The target is dihydrofolate reductase from Candida albicans.

Target sequence: MSKPNVAIIVAALKPALGIGYKGKMPWRLRKEIRYFKDVTTRTTKPNTRNAVIMGRKTWESIPQKFRPLPDRLNIILSRSYENKIIDDNIIHASSIESSLNLVSDVERVFIIGGAEIYNELINNSLVSHLLITEIEHPSPESIEMDTFLKFPLESWTKQPKSELQKFVGDTVLEDDIKEGDFTYNYTLWTRK

Starting minibinder sequence: SSPELERLAEYYEDLLDEMEDLVKSEILDPNDDEVRDMFEALYQAHFLIVNSNTDEMAEDAFEYYLPIFRGFMRRLRRRQ

The two are predicted to dock like this:
Amino acid sequence: MSKPNVAIIVAALKPALGIGYKGKMPWRLRKEIRYFKDVTTRTTKPNTRNAVIMGRKTWESIPQKFRPLPDRLNIILSRSYENKIIDDNIIHASSIESSLNLVSDVERVFIIGGAEIYNELINNSLVSHLLITEIEHPSPESIEMDTFLKFPLESWTKQPKSELQKFVGDTVLEDDIKEGDFTYNYTLWTRK
Amino acid sequence: SSPELERLAEYYEDLLDEMEDLVKSEILDPNDDEVRDMFEALYQAHFLIVNSNTDEMAEDAFEYYLPIFRGFMRRLRRRQ
């Protein structure tokens, strides 16, 4: 394959890896937002940008006047889409493979959700990295969840923080970040 | 990021803190659908401001969500 390696980026509540309830997140990880923006926009090569891949529901959750997400190529996946460049910043595609045939000057590709896209693409061989923000809570079972990552993490290796730091460059990586009763850490995983 | 973007993002961080305080004092039920919707809207406002690449986009996101919060607070006070 001549396609770039792809990373999933997601925040999930341990141990069950819950990510939502009724289409909403039960947490407000304010520093995680800055991490997300920094990691998904940062490039190291001149004249490149990153791409973000999302499902149609995630795209539609962004008010129309604030779409596409700035400074990144936005790729929207739907089984019903023709593979088409909409403009310089927006691609429609029916699969991740076909979308990547349409890109040029993209350094990294990040899958940003939602759950259906995460759970389908985790098994795609193009996905080589997981950026999981691991969230902990004293009583995780008390937090209502109906949406979970179905990731076979036994086939993945959690990397030391130094490897994550290499991946994200100058991005500041705080440890044990507290927001309300939630504590979280950024992690990097690669396939065994 | 610009000083203006940071100030606008901080405003919504403060609104999220206010909502968290209302939950902690048990004025808001975190499992109520309307409360969840308001948290989601504030979090999305913060997300869009941080992801903005111009002060104008950040200001637009700020102004888009502020009336939604103010409406929520008016409804909350009527129910109290």

All structures and outcomes described here are computed predictions, and none is a laboratory measurement.

The first step makes the binder substitution H46W, which in silico should lower affinity for the target. In the binder's second helix, H46 lies against target R30 and I33. Tryptophan keeps both contacts, reaches target R34 and hydrogen bonds to the R30 backbone, but the first helix loses contacts, including the salt bridge from binder E6 to target R34. The larger ring may therefore disturb the neighboring helix. The starting design remains the current lead.

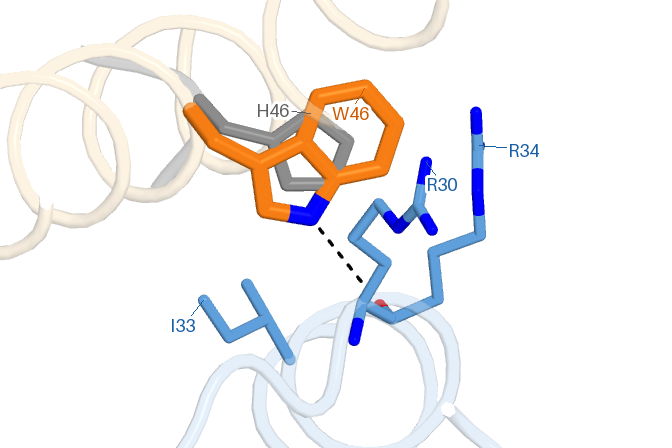
H46W beside target R30, I33 and R34, with the old side chain in gray, the new one in orange and target residues in blue. Throughout, dashed lines are the polar contacts of just the one model drawn; the text counts only contacts that most of the models share.

A61I/Y64K, in the third helix, is predicted to be inconsequential for binding. Binder I61 touches target F66 as alanine does, while K64 retains the tyrosine's contacts with target P63 and F66. It no longer reaches target K65, which pairs with binder D60. This target loop appears to accept either pair of side chains, and neither substitution is kept.

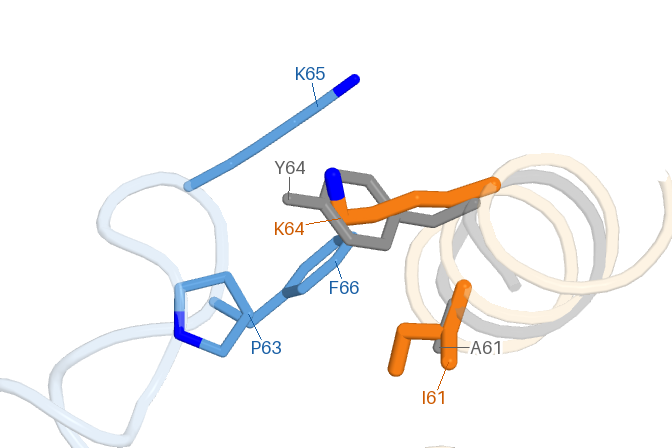
A61I/Y64K with target P63, K65 and F66.

Against the current lead, the D33E variant is expected to be an equally good binder. Binder D33, in the second helix, forms a salt bridge with target K22, whereas the longer glutamate finds no stable partner. That bridge seems to contribute little, and the lead is unchanged.

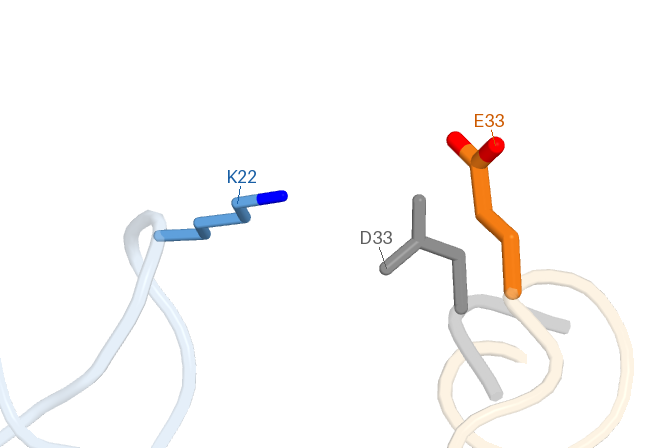
D33E near target K22.

Following L16Y/E20I in the first helix, predicted affinity is maintained. Binder L16 contacts target R28 and R30, but tyrosine touches only R28, and I20 gives up the glutamate's salt bridge to that arginine. A new hydrogen bond from binder H46 to target R28 may offset these losses. The pair is not carried forward.

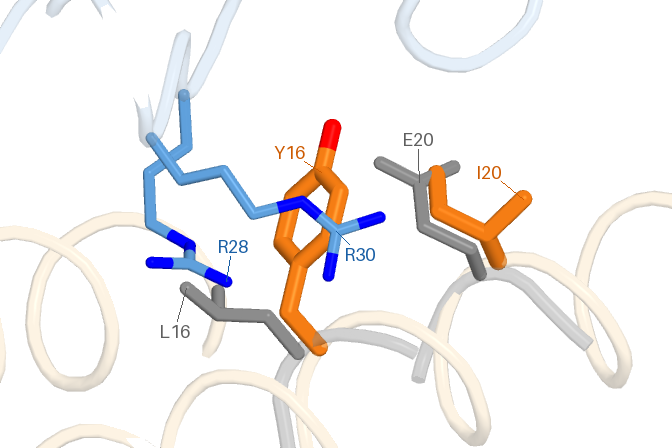
L16Y/E20I with target R28 and R30.

By computation, D17W/M57V should weaken binding. In the first helix, W17 rests against target R30 in place of the aspartate's salt bridge. In the third, the shorter V57 keeps the methionine's contact with target F66 but loses P70. Either the missing charge pair or the reduced nonpolar contact could be responsible, and both substitutions are dropped.

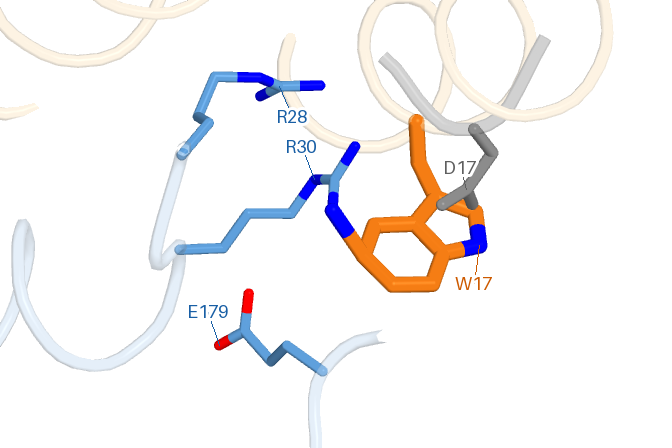
D17W among target R28, R30 and E179.

L16Y alone has no appreciable effect on modelled binding. The tyrosine again contacts target R28 without the leucine's reach to R30, and binder H46 again hydrogen bonds to R28. Binder E20 and F39 lose their contacts with the same arginine, which suggests an exchange of partners with no net benefit. The starting design stays in the lead.

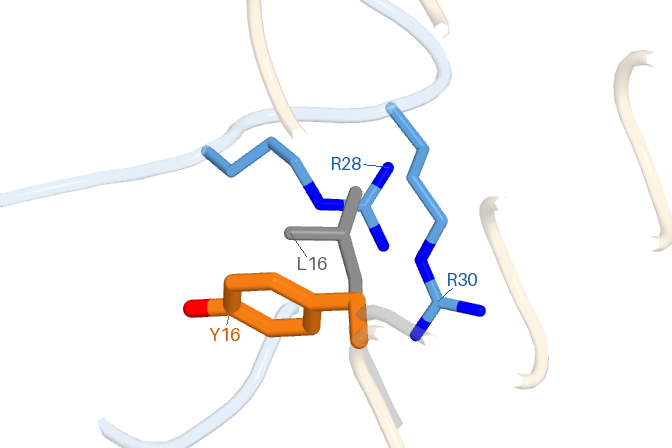
L16Y beside target R28 and R30.

Compared with the current lead, the F47K variant is predicted to be a far weaker binder. Binder F47 projects from the second helix into a hydrophobic patch formed by target I33, F36 and L69. Lysine touches only I33, and nearby binder Y43 loses its packing against target M25 and L29. Replacing an aromatic ring with a flexible, charged side chain is likely costly in such nonpolar surroundings, and F47 is retained.

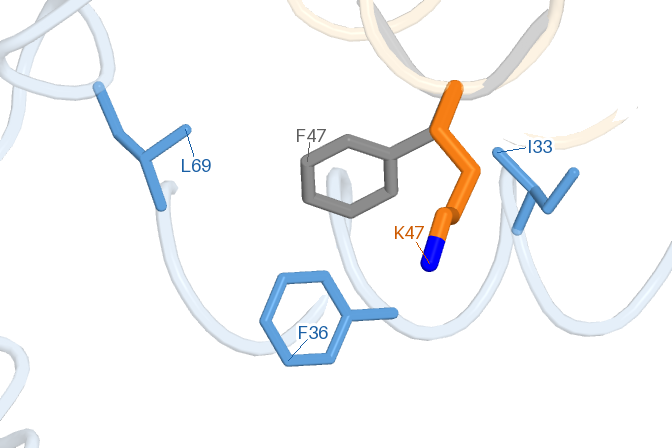
F47K with target I33, F36 and L69.

With F47V, predicted affinity probably decreases, although this outcome is less certain. Valine preserves the nonpolar character of the position, yet it too contacts only target I33 and leaves F36 and L69 out of reach. The patch thus seems to need size as well as hydrophobicity. The substitution is not adopted.

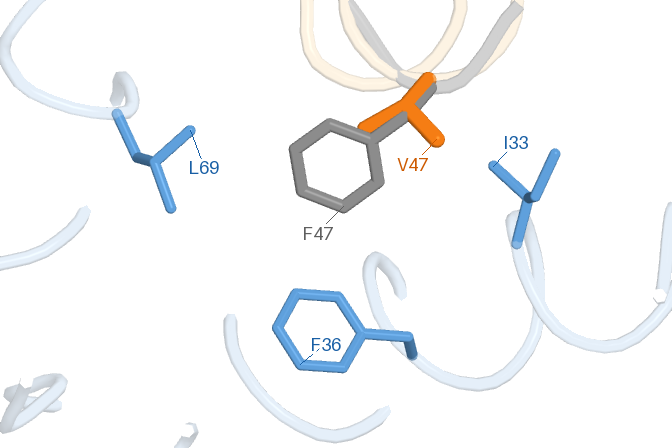
F47V with target I33, F36 and L69.

In silico, Y43V should leave affinity essentially unaltered. Binder Y43, in the second helix, lies against target M25, R28, L29 and I33 and hydrogen bonds to the L29 backbone. Valine keeps only the R28 contact. The contacts do not explain why so large a loss is tolerated, and the lead keeps its tyrosine.

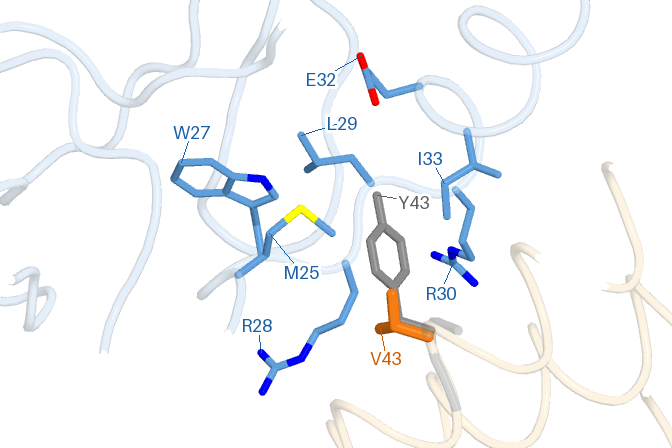
Y43V amid target M25, R28, L29 and I33.

N53T is predicted to be harmful to binding. Binder N53 sits in the loop between the second and third helices, where it touches target P70 and D71 and hydrogen bonds to D71. Threonine keeps the packing but loses the hydrogen bond, plausibly because its hydroxyl cannot reach as far as the asparagine amide. Binder V50 also loses contact with target K37, and N53 stays.

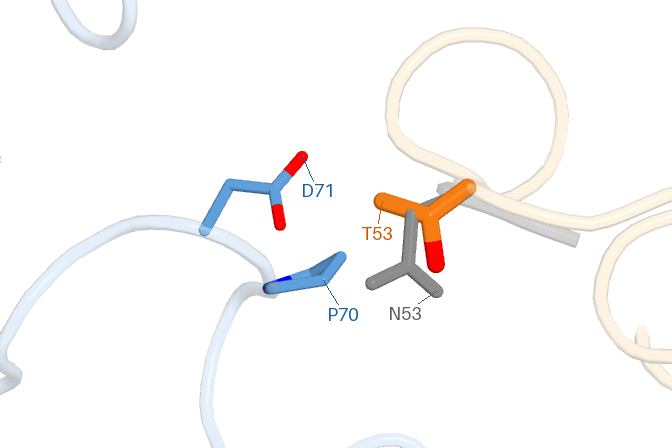
N53T beside target P70 and D71.

Relative to the current lead, the L16Y/E63D variant is expected to be the stronger binder. Here Y16 contacts both target R28 and R30, as leucine does, while binder position 63 in the third helix has no persistent target contact with either side chain. Because L16Y alone is neutral, the comparison points to E63D, by itself or together with the tyrosine, though the contacts offer no mechanism. This variant becomes the current lead.

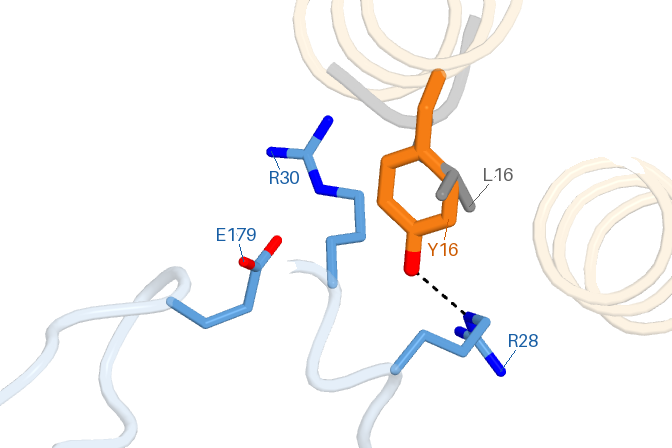
L16Y with target R28, R30 and E179.

After E40Y/V50L/N51D in the second helix, computed affinity decreases. Y40 keeps the contact with target K24 and adds a hydrogen bond to S61, and D51 turns a hydrogen bond with target R72 into a salt bridge. L50 stays on target I33 but trades R34 and K37 for R30, which loses its earlier interactions with binder E13, Y16 and D17 and pairs with binder E6 and E10. This rearrangement may outweigh the new polar contacts, but no single substitution can be blamed. None is kept.

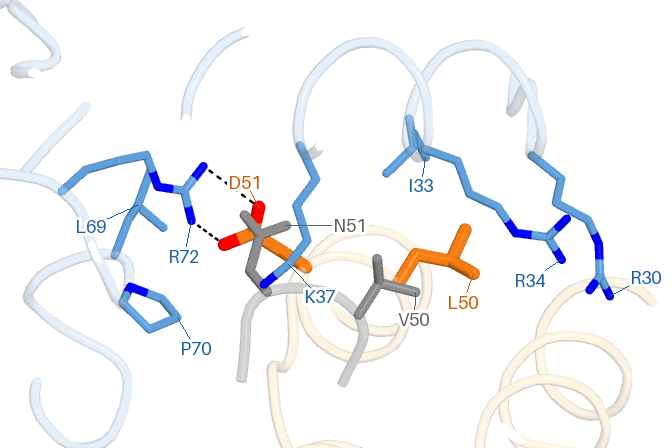
V50L/N51D among target R30, I33, R34, K37 and R72.

According to the prediction, E40H should raise affinity slightly. Histidine lies against target K24, as glutamate does, and the differences appear in the first helix. Binder D17 and E20 gain salt bridges to target R28, and binder E13 exchanges a backbone hydrogen bond for a salt bridge with target R30. The small gain may come indirectly from these charge pairs. H40 joins the current lead.

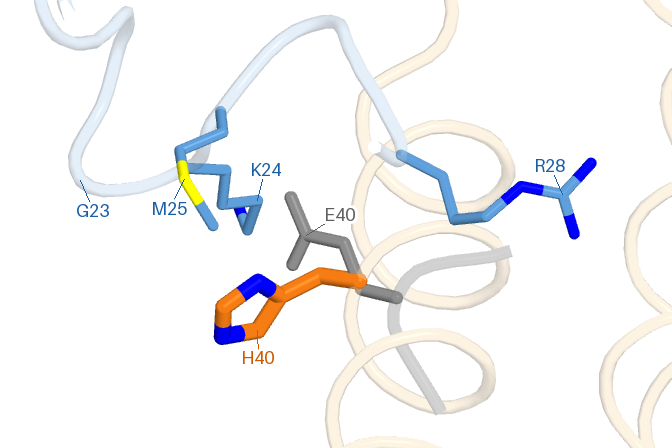
E40H near target G23, K24, M25 and R28.

H40D/H46I makes little difference to predicted binding. D40 forms salt bridges with target K24 and R28, while I46 keeps the histidine's contact with target I33 but not R30. Binder D17 and E20 lose their own bridges to R28, so the acidic side chains may simply be competing for one arginine. The lead is unchanged.

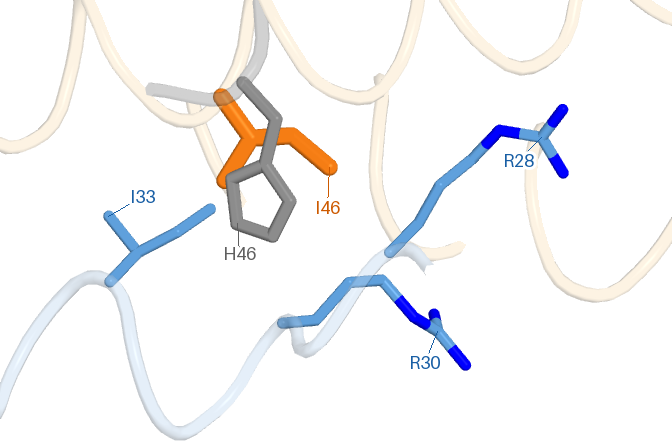
H46I with target R28, R30 and I33.

The Y16L variant, which restores the starting residue, is modelled as binding about as well as the current lead. Tyrosine in this background touches only target R28, whereas leucine touches R28 and R30. Either side chain apparently suits the aliphatic parts of these arginines, which argues further against the tyrosine being the source of the earlier gain. Y16 remains in place.

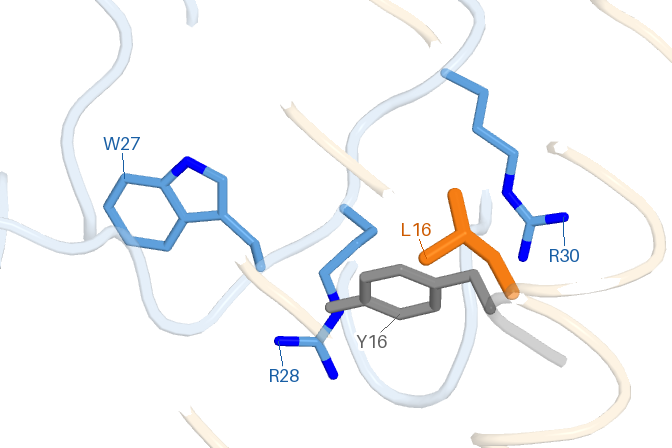
Y16L beside target W27, R28 and R30.

Following F47S/N51F/N53I, predicted affinity falls sharply. S47 loses target F36 and L69 and only grazes I33. F51 reaches that hydrophobic patch but forfeits the hydrogen bond to target R72, and I53 keeps target P70 while losing D71. The individual effects cannot be separated, although the result agrees with the single substitutions at binder positions 47 and 53. A ring supplied from position 51 does not rescue the combination, which is discarded.

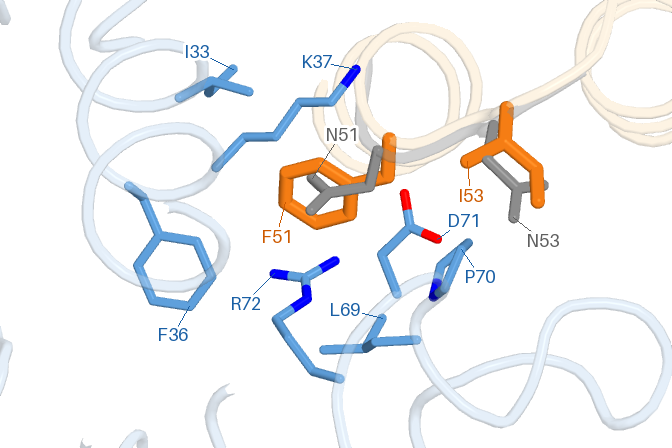
N51F/N53I among target F36, K37, L69, P70, D71 and R72.

In silico, L8Y/L15A/H46T should raise affinity. Binder positions 8 and 15, in the first helix, make no lasting target contact before or after. T46 retains target I33 and gives up R30, and no new contact appears elsewhere, so the contacts do not account for the gain. Altered packing between the binder's helices is possible, but none of the substitutions is tested alone. All three pass into the current lead.

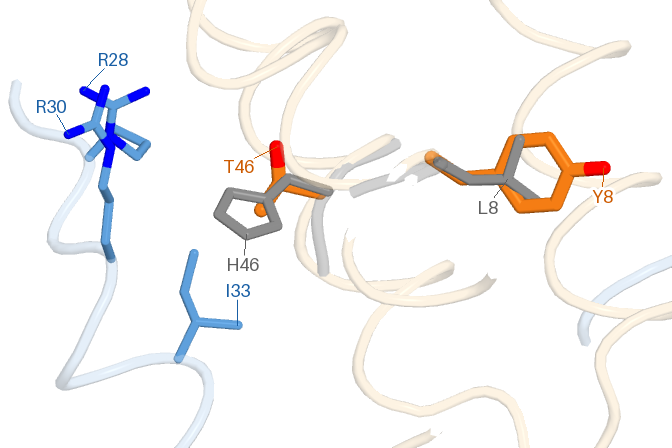
L8Y/H46T, shown with target R28, R30 and I33.

H40W/T46E/Y64F is computed to be neutral for binding. W40 adds target M25 to the existing K24 contact, and E46 leaves target I33 for a salt bridge with R28. F64 meets target P63 and F66 just as tyrosine does, suggesting that the hydroxyl matters little. Binder V50 loses target K37, and the gains and losses may cancel. These substitutions are not retained.

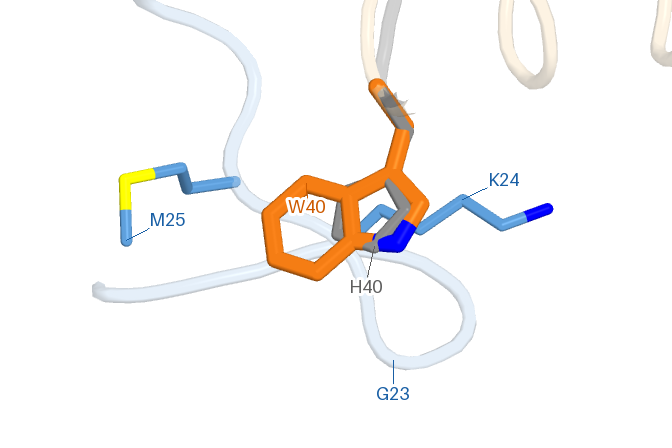
H40W beside target G23, K24 and M25.

The best design overall carries L8Y/L15A/L16Y/E40H/H46T/E63D. It is predicted to bind far better than the starting design, and its interface is modelled with confidence.

Final sequence: SSPELERYAEYYEDAYDEMEDLVKSEILDPNDDEVRDMFHALYQATFLIVNSNTDEMAEDAFDYYLPIFRGFMRRLRRRQ

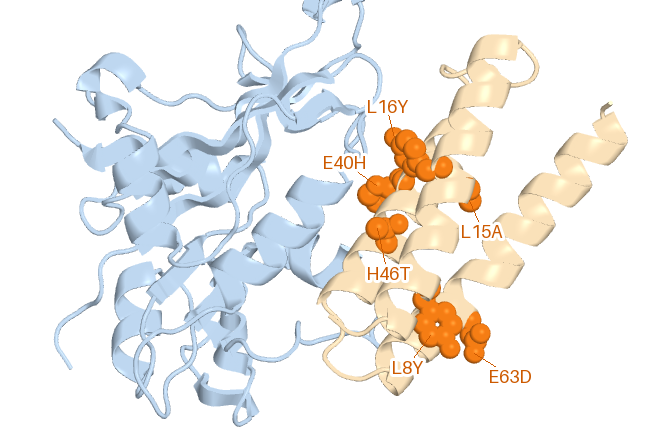
The final complex, with the target in pale blue, the binder in pale orange and side chains that differ from the start as orange spheres.

The predictions favor a binder anchored by its second helix and the loop that follows. The clearest preferences are a large hydrophobic ring at binder position 47, against target F36 and L69, and an asparagine at position 53 that hydrogen bonds to target D71. Between them, binder V50 contacts target I33, R34 and K37, and binder N51 hydrogen bonds to target R72. Both seem worth keeping, although they are changed only in combinations. Histidine is slightly preferred to glutamate at binder position 40, and a compact residue such as threonine fits position 46.

Around this center, the favored design sets acidic binder residues E6, E13 and D17 against target R28, R30 and R34, and surrounds target F66 with binder L48, M57, A61 and Y64. Binder positions 16, 33, 43, 61 and 64 tolerate the replacements tried, and positions without direct contact deserve attention because they feature in both of the clearer gains. The predictions disfavor lysine and probably small side chains at position 47, tryptophan at 46 and loss of the hydrogen bond at 53. They also give no advantage to variants that add salt bridges while displacing existing partners of the same target arginines.